# Side-chain changes in a minibinder against a pentapeptide repeat protein

The target is a pentapeptide repeat-containing protein from Chloroflexota.

Target sequence: MAHQDHLYILKKGTTYWNQWRQANPHIKPDLSQADLRGADLKQINFSQVNLRFANLISATLNNAILKGANLSLASLHSASLQMADLSGADLSAADLRETDLRQANLSFANLTAADLTRADIRDANVTNANFDGTILENVRRHKGLRNFFRRDD

Starting binder sequence: DDEEIEKEKKFLEELFELLKQDFDDITDEQLDDLLEKAPNDFFRTLFEFIKKFIQEYKKTKDEKIIRRIYFLAKVLLMKYLEKIKKKNQ

This is the structural model for those sequences.
């Protein structure tokens, strides 16, 4: 369950949140199960934040820093994550249907059993990401990435 | 190899039998008993996710969680079937 103080700080806006993160670098915020549907979270510093089970449906996280964040089991259906830094993030079993992940950094991310159906990953960095059991149906990608994920032949 | 495939098959049979129940009737003991039978880390990890979604459904009655449960069960089934396909060439 989300820590109420951390959720309160987030509700003051991204600038206030980012200043708080800078002032408190050793706190790992807990936003687990938070209801963030449709939130404007552009450029937010969510590095190392616990977002397990969070509801981020239709949220805007463009240019957000999510490095090492725990997004396991999160709902990100139709979220925008353009140019977000998700390096090393845990996205296992996340619902990423119809997400915009163009130019996102997913290097070393754990995408085990994530649902990327109809997601857009053009120009995303997927180096060393874990795609075990990941669903990639109708993913928008550059041609060369088809062979990287799964061969149908 | 053949032994692991047989353990995966038996786990899946027990899993789908469990999921035929009304999710409100599935006990934590039943979930823990099946979890201990997981044949490998991939099955254990995904079943831990299934367990958490069942617990969340029982708490919230959010019907959208049911899709997440069956999705993960399908991923386990597909993993098993892919292994069978490779063994048979």

All structures and binding outcomes described here are computed rather than measured.

## 1. R to V at position 68

In the starting binder, which serves as the first parent, R68 of helix 4 hydrogen-bonds to target S75 and the backbone of target L73 and A93. With valine there, the mutant comes out far behind in the prediction. It cannot be placed reliably on the target, probably because a short, nonpolar side chain supplies none of these bonds.

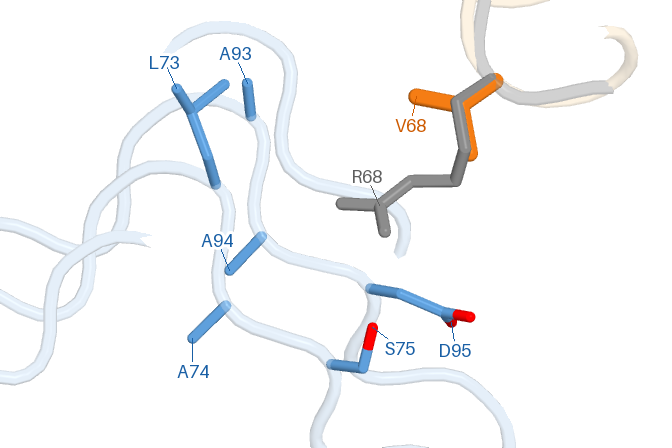
R (gray) to V (orange) at position 68, with the mutant laid onto the parent's pose near target L73, S75 and A93 (blue). Only one of the repeated predictions is pictured each time, with dashes for its possible hydrogen bonds; a bond that most other predictions lack is treated as absent in the text.

## 2. K to Y at position 79

Binder K79, also in helix 4, forms a salt bridge with target D132. The prediction puts the tyrosine mutant far behind the parent. No dependable binding mode emerges, which suggests that a neutral ring cannot replace the positive charge.

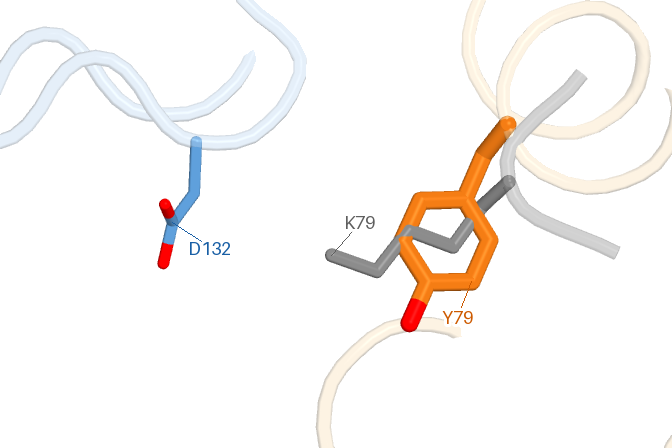
K to Y at position 79, beside target D132.

## 3. F to N at position 42

In helix 3, binder F42 rests against target D132 and G133. Asparagine leaves the design far behind in the prediction. Its placement is uncertain, plausibly because a small amide lacks the broad surface that the ring lays over this loop.

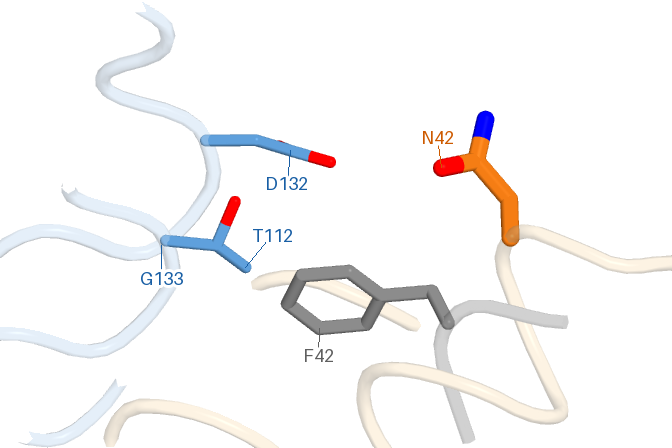
F to N at position 42, with target T112, D132 and G133.

## 4. E to D at position 56

Binder E56, further along helix 3, lies against target F53. The aspartate mutant comes out far behind in the prediction and has no trustworthy modelled complex. Since the charge is unchanged, the likely cost is the lost methylene group and its reach toward the target's ring.

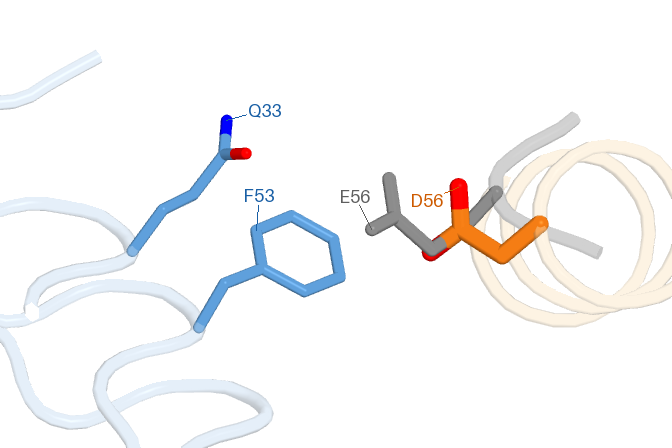
E to D at position 56, near target Q33 and F53.

## 5. K to N at position 79

This change replaces the binder lysine that pairs with target D132. In the prediction, the mutant trails the parent by a wide margin, and its position on the target is unresolved. As with tyrosine, the ability to hydrogen-bond seems a poor substitute for a long, charged side chain.

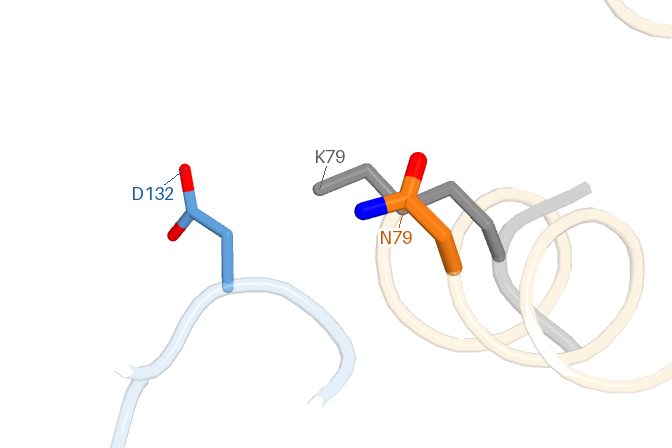
K to N at position 79, beside target D132.

## 6. E to F at position 56

Phenylalanine replaces the binder glutamate that leans on target F53. This mutant comes out ahead in the prediction and becomes the parent. The new ring touches both Q33 and F53 of the target. Together with the aspartate result, this suggests that the site rewards reach and nonpolar surface over negative charge.

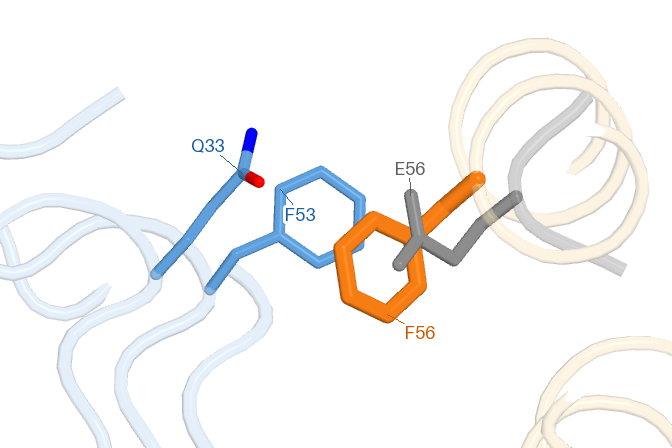
E to F at position 56, near target Q33 and F53.

## 7. F to K at position 71 and M to N at position 78

In the parent's helix 4, F71 contacts target D115 and I135, while M78 has no consistent partner. The double mutant comes out about level in the prediction and is not kept. Binder K71 forms a salt bridge with target D115, and N78 makes no lasting contact. The charge pair may offset the lost packing, although the two changes are not tested separately.

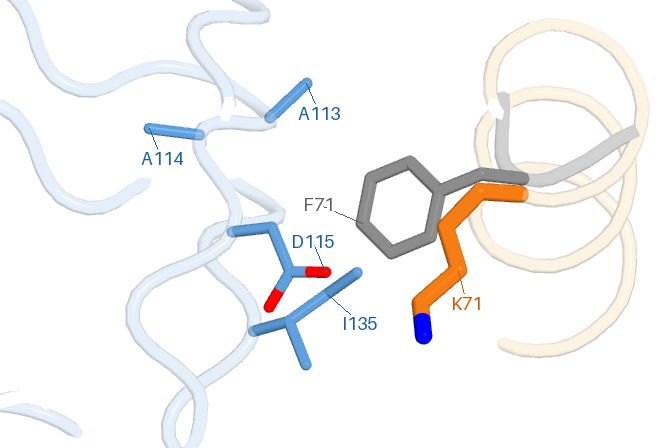
F to K at position 71, with target D115 and I135.

## 8. F to H at position 71 and V to G at position 75

Binder F71 covers target D115 and I135, and V75, one turn along the helix, meets target G133 and I135. Changing both sends the design far behind in the prediction, with no reliable docked arrangement. Both changes remove nonpolar surface, and glycine may also loosen the helix, so neither can be blamed alone.

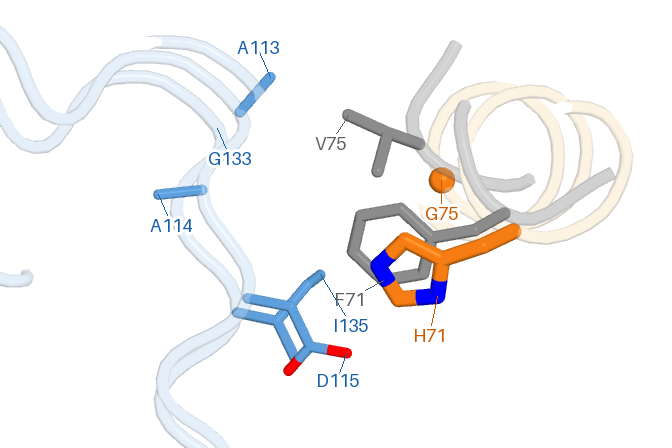
F to H at position 71 and V to G at position 75, near target D115, G133 and I135.

## 9. F to K at position 42

Lysine takes the place of the binder ring that lies over target D132 and G133. The mutant falls far behind the parent in the prediction. Although K42 touches target D132 and forms a salt bridge with it, the binder shifts. Binder F49 trades target L73 for T112 and A113, and binder F53 gains target A93, while binder L46 and K52 lose their packing against target A113 and R52, respectively. As with asparagine, the missing ring may be what keeps the parent seated.

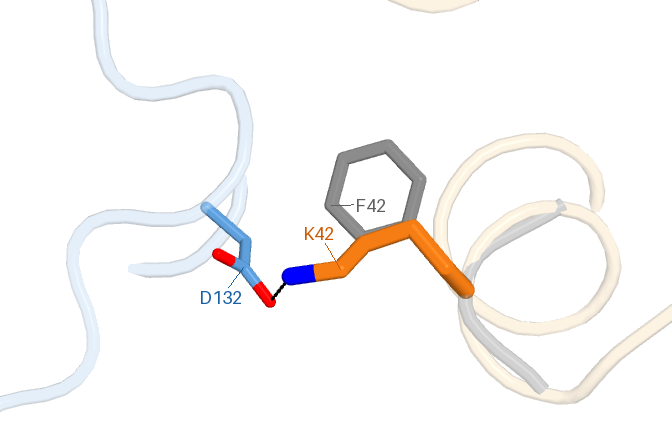
F to K at position 42, beside target D132, with the parent laid onto the mutant's pose.

## 10. K to D at position 52

Binder K52, in helix 3, touches target R52, F53 and L73, bringing two positive charges close together. The prediction places the aspartate mutant ahead, and the change is carried forward. Binder D52 forms a salt bridge with target R52 and still contacts target F53 and L73. Turning repulsion into attraction probably explains the gain.

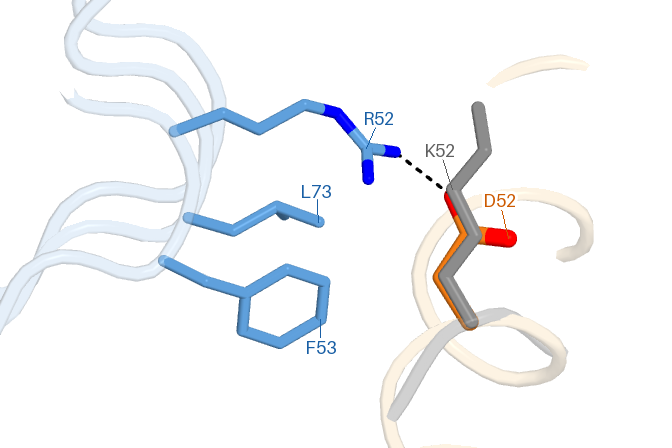
K to D at position 52, with target R52, F53 and L73.

## 11. V to K at position 75

Binder V75 sits against target G133 and I135. With lysine, the design lands far behind in the prediction and finds no convincing fit. A long, charged side chain is presumably hard to accommodate at this nonpolar contact.

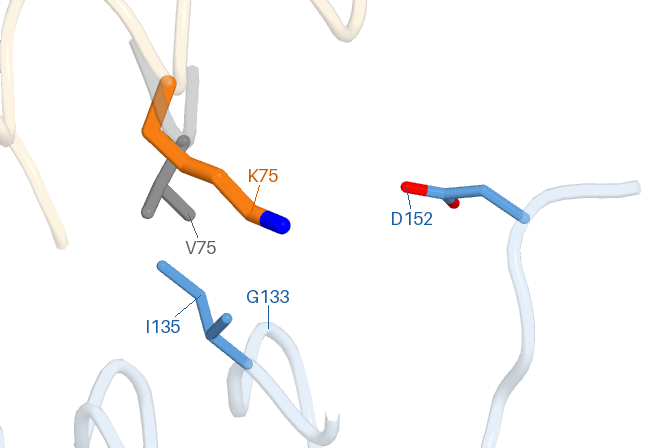
V to K at position 75, near target G133 and I135.

## 12. L to V at position 46 and K to E at position 64

Binder L46, in helix 3, contacts target A113, whereas K64, in helix 4, has no regular partner. Together the changes come out ahead in the prediction, and both enter the parent. Binder V46 only grazes target A113, and binder E64 forms a salt bridge with target R97 while approaching the like-charged D95. Binder R67 loses a salt bridge to target D115. The new charge pair may help, but these mixed contacts do not reveal which change is responsible.

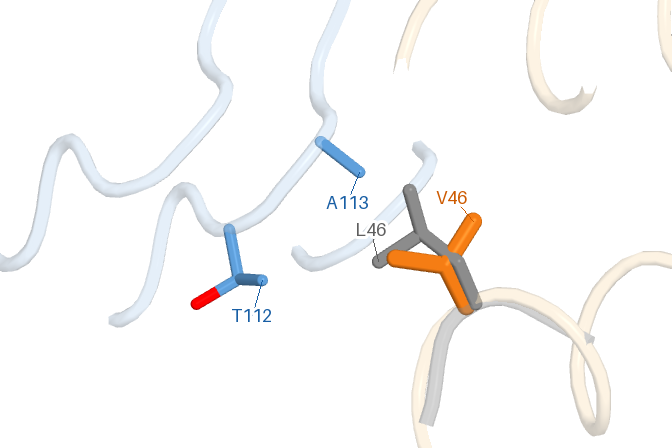
L to V at position 46, with target T112 and A113.

## 13. R to I at position 68

The parent's R68 hydrogen-bonds to target S75 and the backbone of target L73, A74 and A93, and also lies against target D95. Isoleucine comes out far behind in the prediction, leaving the binding geometry undetermined. Like valine, it has no side-chain donors, so the lost hydrogen bonds are again the likely cause.

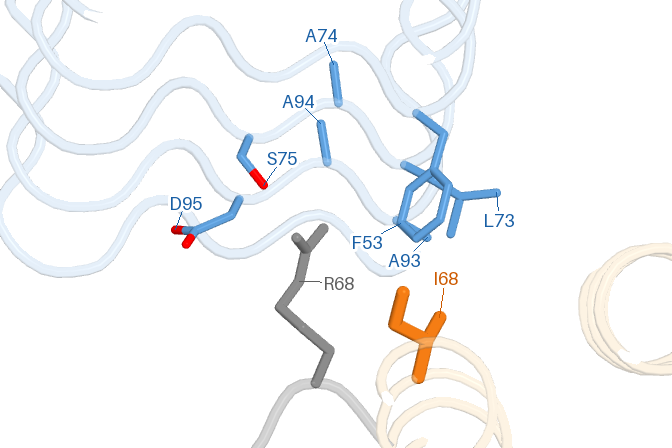
R to I at position 68, near target L73, A74, S75, A93 and D95.

## 14. K to R at position 79

Arginine replaces the binder lysine bridged to target D132. Mutant and parent are roughly even in the prediction, so the parent stays. Binder R79 preserves the salt bridge, while binder F42 loses contact with target T112. Set beside tyrosine and asparagine, this points to positive charge as the requirement.

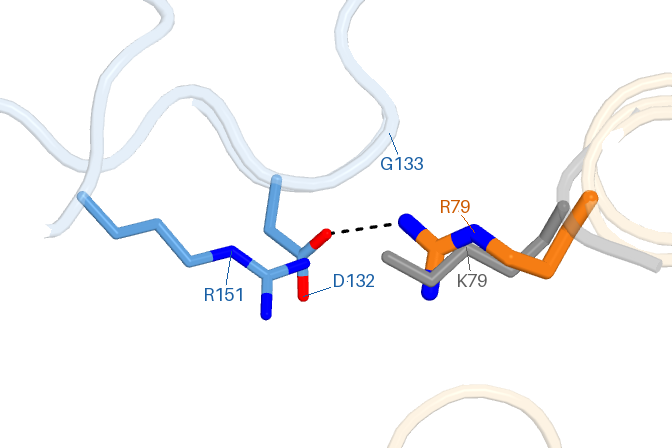
K to R at position 79, with target D132, G133 and R151.

## 15. K to Q at position 59

Binder K59, in helix 3, just brushes target M1 and Q33. Glutamine leaves the prediction essentially unchanged and is not adopted. It hydrogen-bonds to target Q33, while binder F42 and V75 lose touch with target T112 and G133, respectively. The new bond may be worth little, or the losses may cancel it.

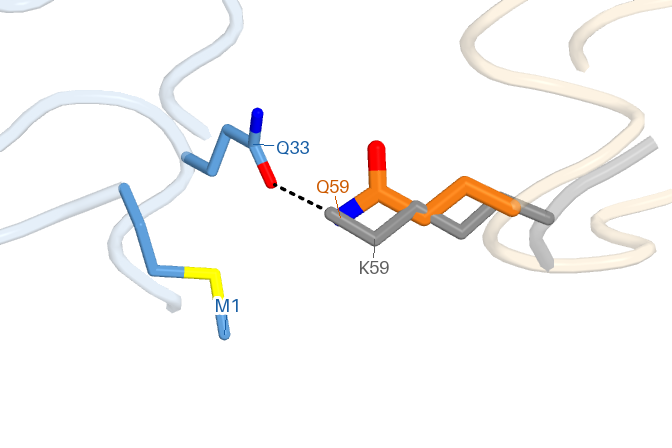
K to Q at position 59, near target M1 and Q33.

## 16. E to Q at position 64

Binder E64 pairs with target R97 but lies near the negative target D95. The glutamine mutant finishes about level in the prediction, and the parent is retained. Binder Q64 has no persistent contact, and binder F42 loses target T112. Attraction and repulsion at E64 may roughly balance, which cautions against crediting its salt bridge for the gain in mutant 12.

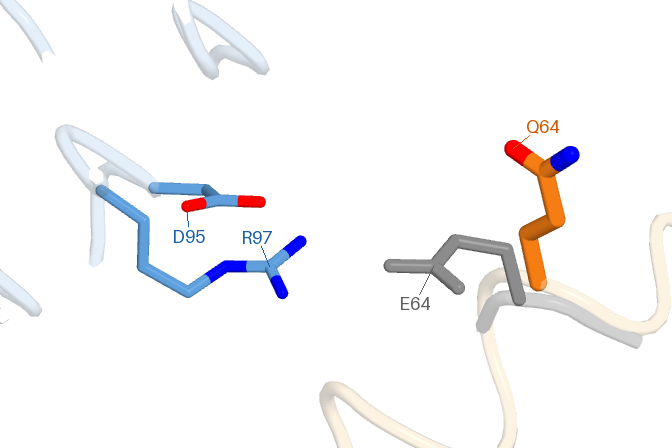
E to Q at position 64, with target D95 and R97.

## The resulting design and the target's preferences

The best design is mutant 12, which comes out far ahead of the starting binder in the prediction and has a confidently modelled interface. It carries L to V at position 46, K to D at position 52, E to F at position 56 and K to E at position 64.

Final binder sequence: DDEEIEKEKKFLEELFELLKQDFDDITDEQLDDLLEKAPNDFFRTVFEFIKDFIQFYKKTKDEEIIRRIYFLAKVLLMKYLEKIKKKNQ

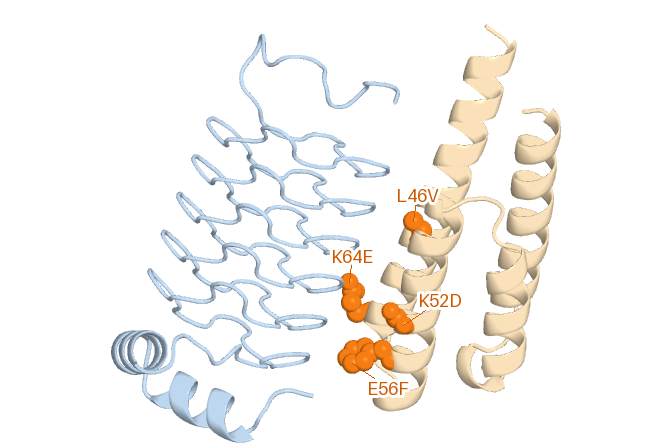
The final complex, with the target pale blue, the binder pale orange and the side chains that differ from the start as orange spheres.

The predictions favor a binder that sets helices 3 and 4 against the target's loops. On helix 3, they favor aromatic rings at positions 42 and 56 and an acidic residue at 52, facing target R52. Binder F49 and F53 add packing around target L73, although neither is varied.

On helix 4, they favor arginine at 68 for hydrogen bonds to the target backbone, a compact nonpolar residue at 75, and lysine or arginine at 79, opposite target D132. Binder R67, also unvaried, pairs with target D95. Binder positions 59, 64 and 78 appear more permissive, and 71 seems to accept either phenylalanine or lysine.

The changes predicted to be costly are branched nonpolar residues at 68, neutral residues at 79, polar or charged replacements for the ring at 42, aspartate at 56, and lysine at 75. Glycine at 75 combined with histidine at 71 is likewise disfavored, as is a positive charge beside target R52.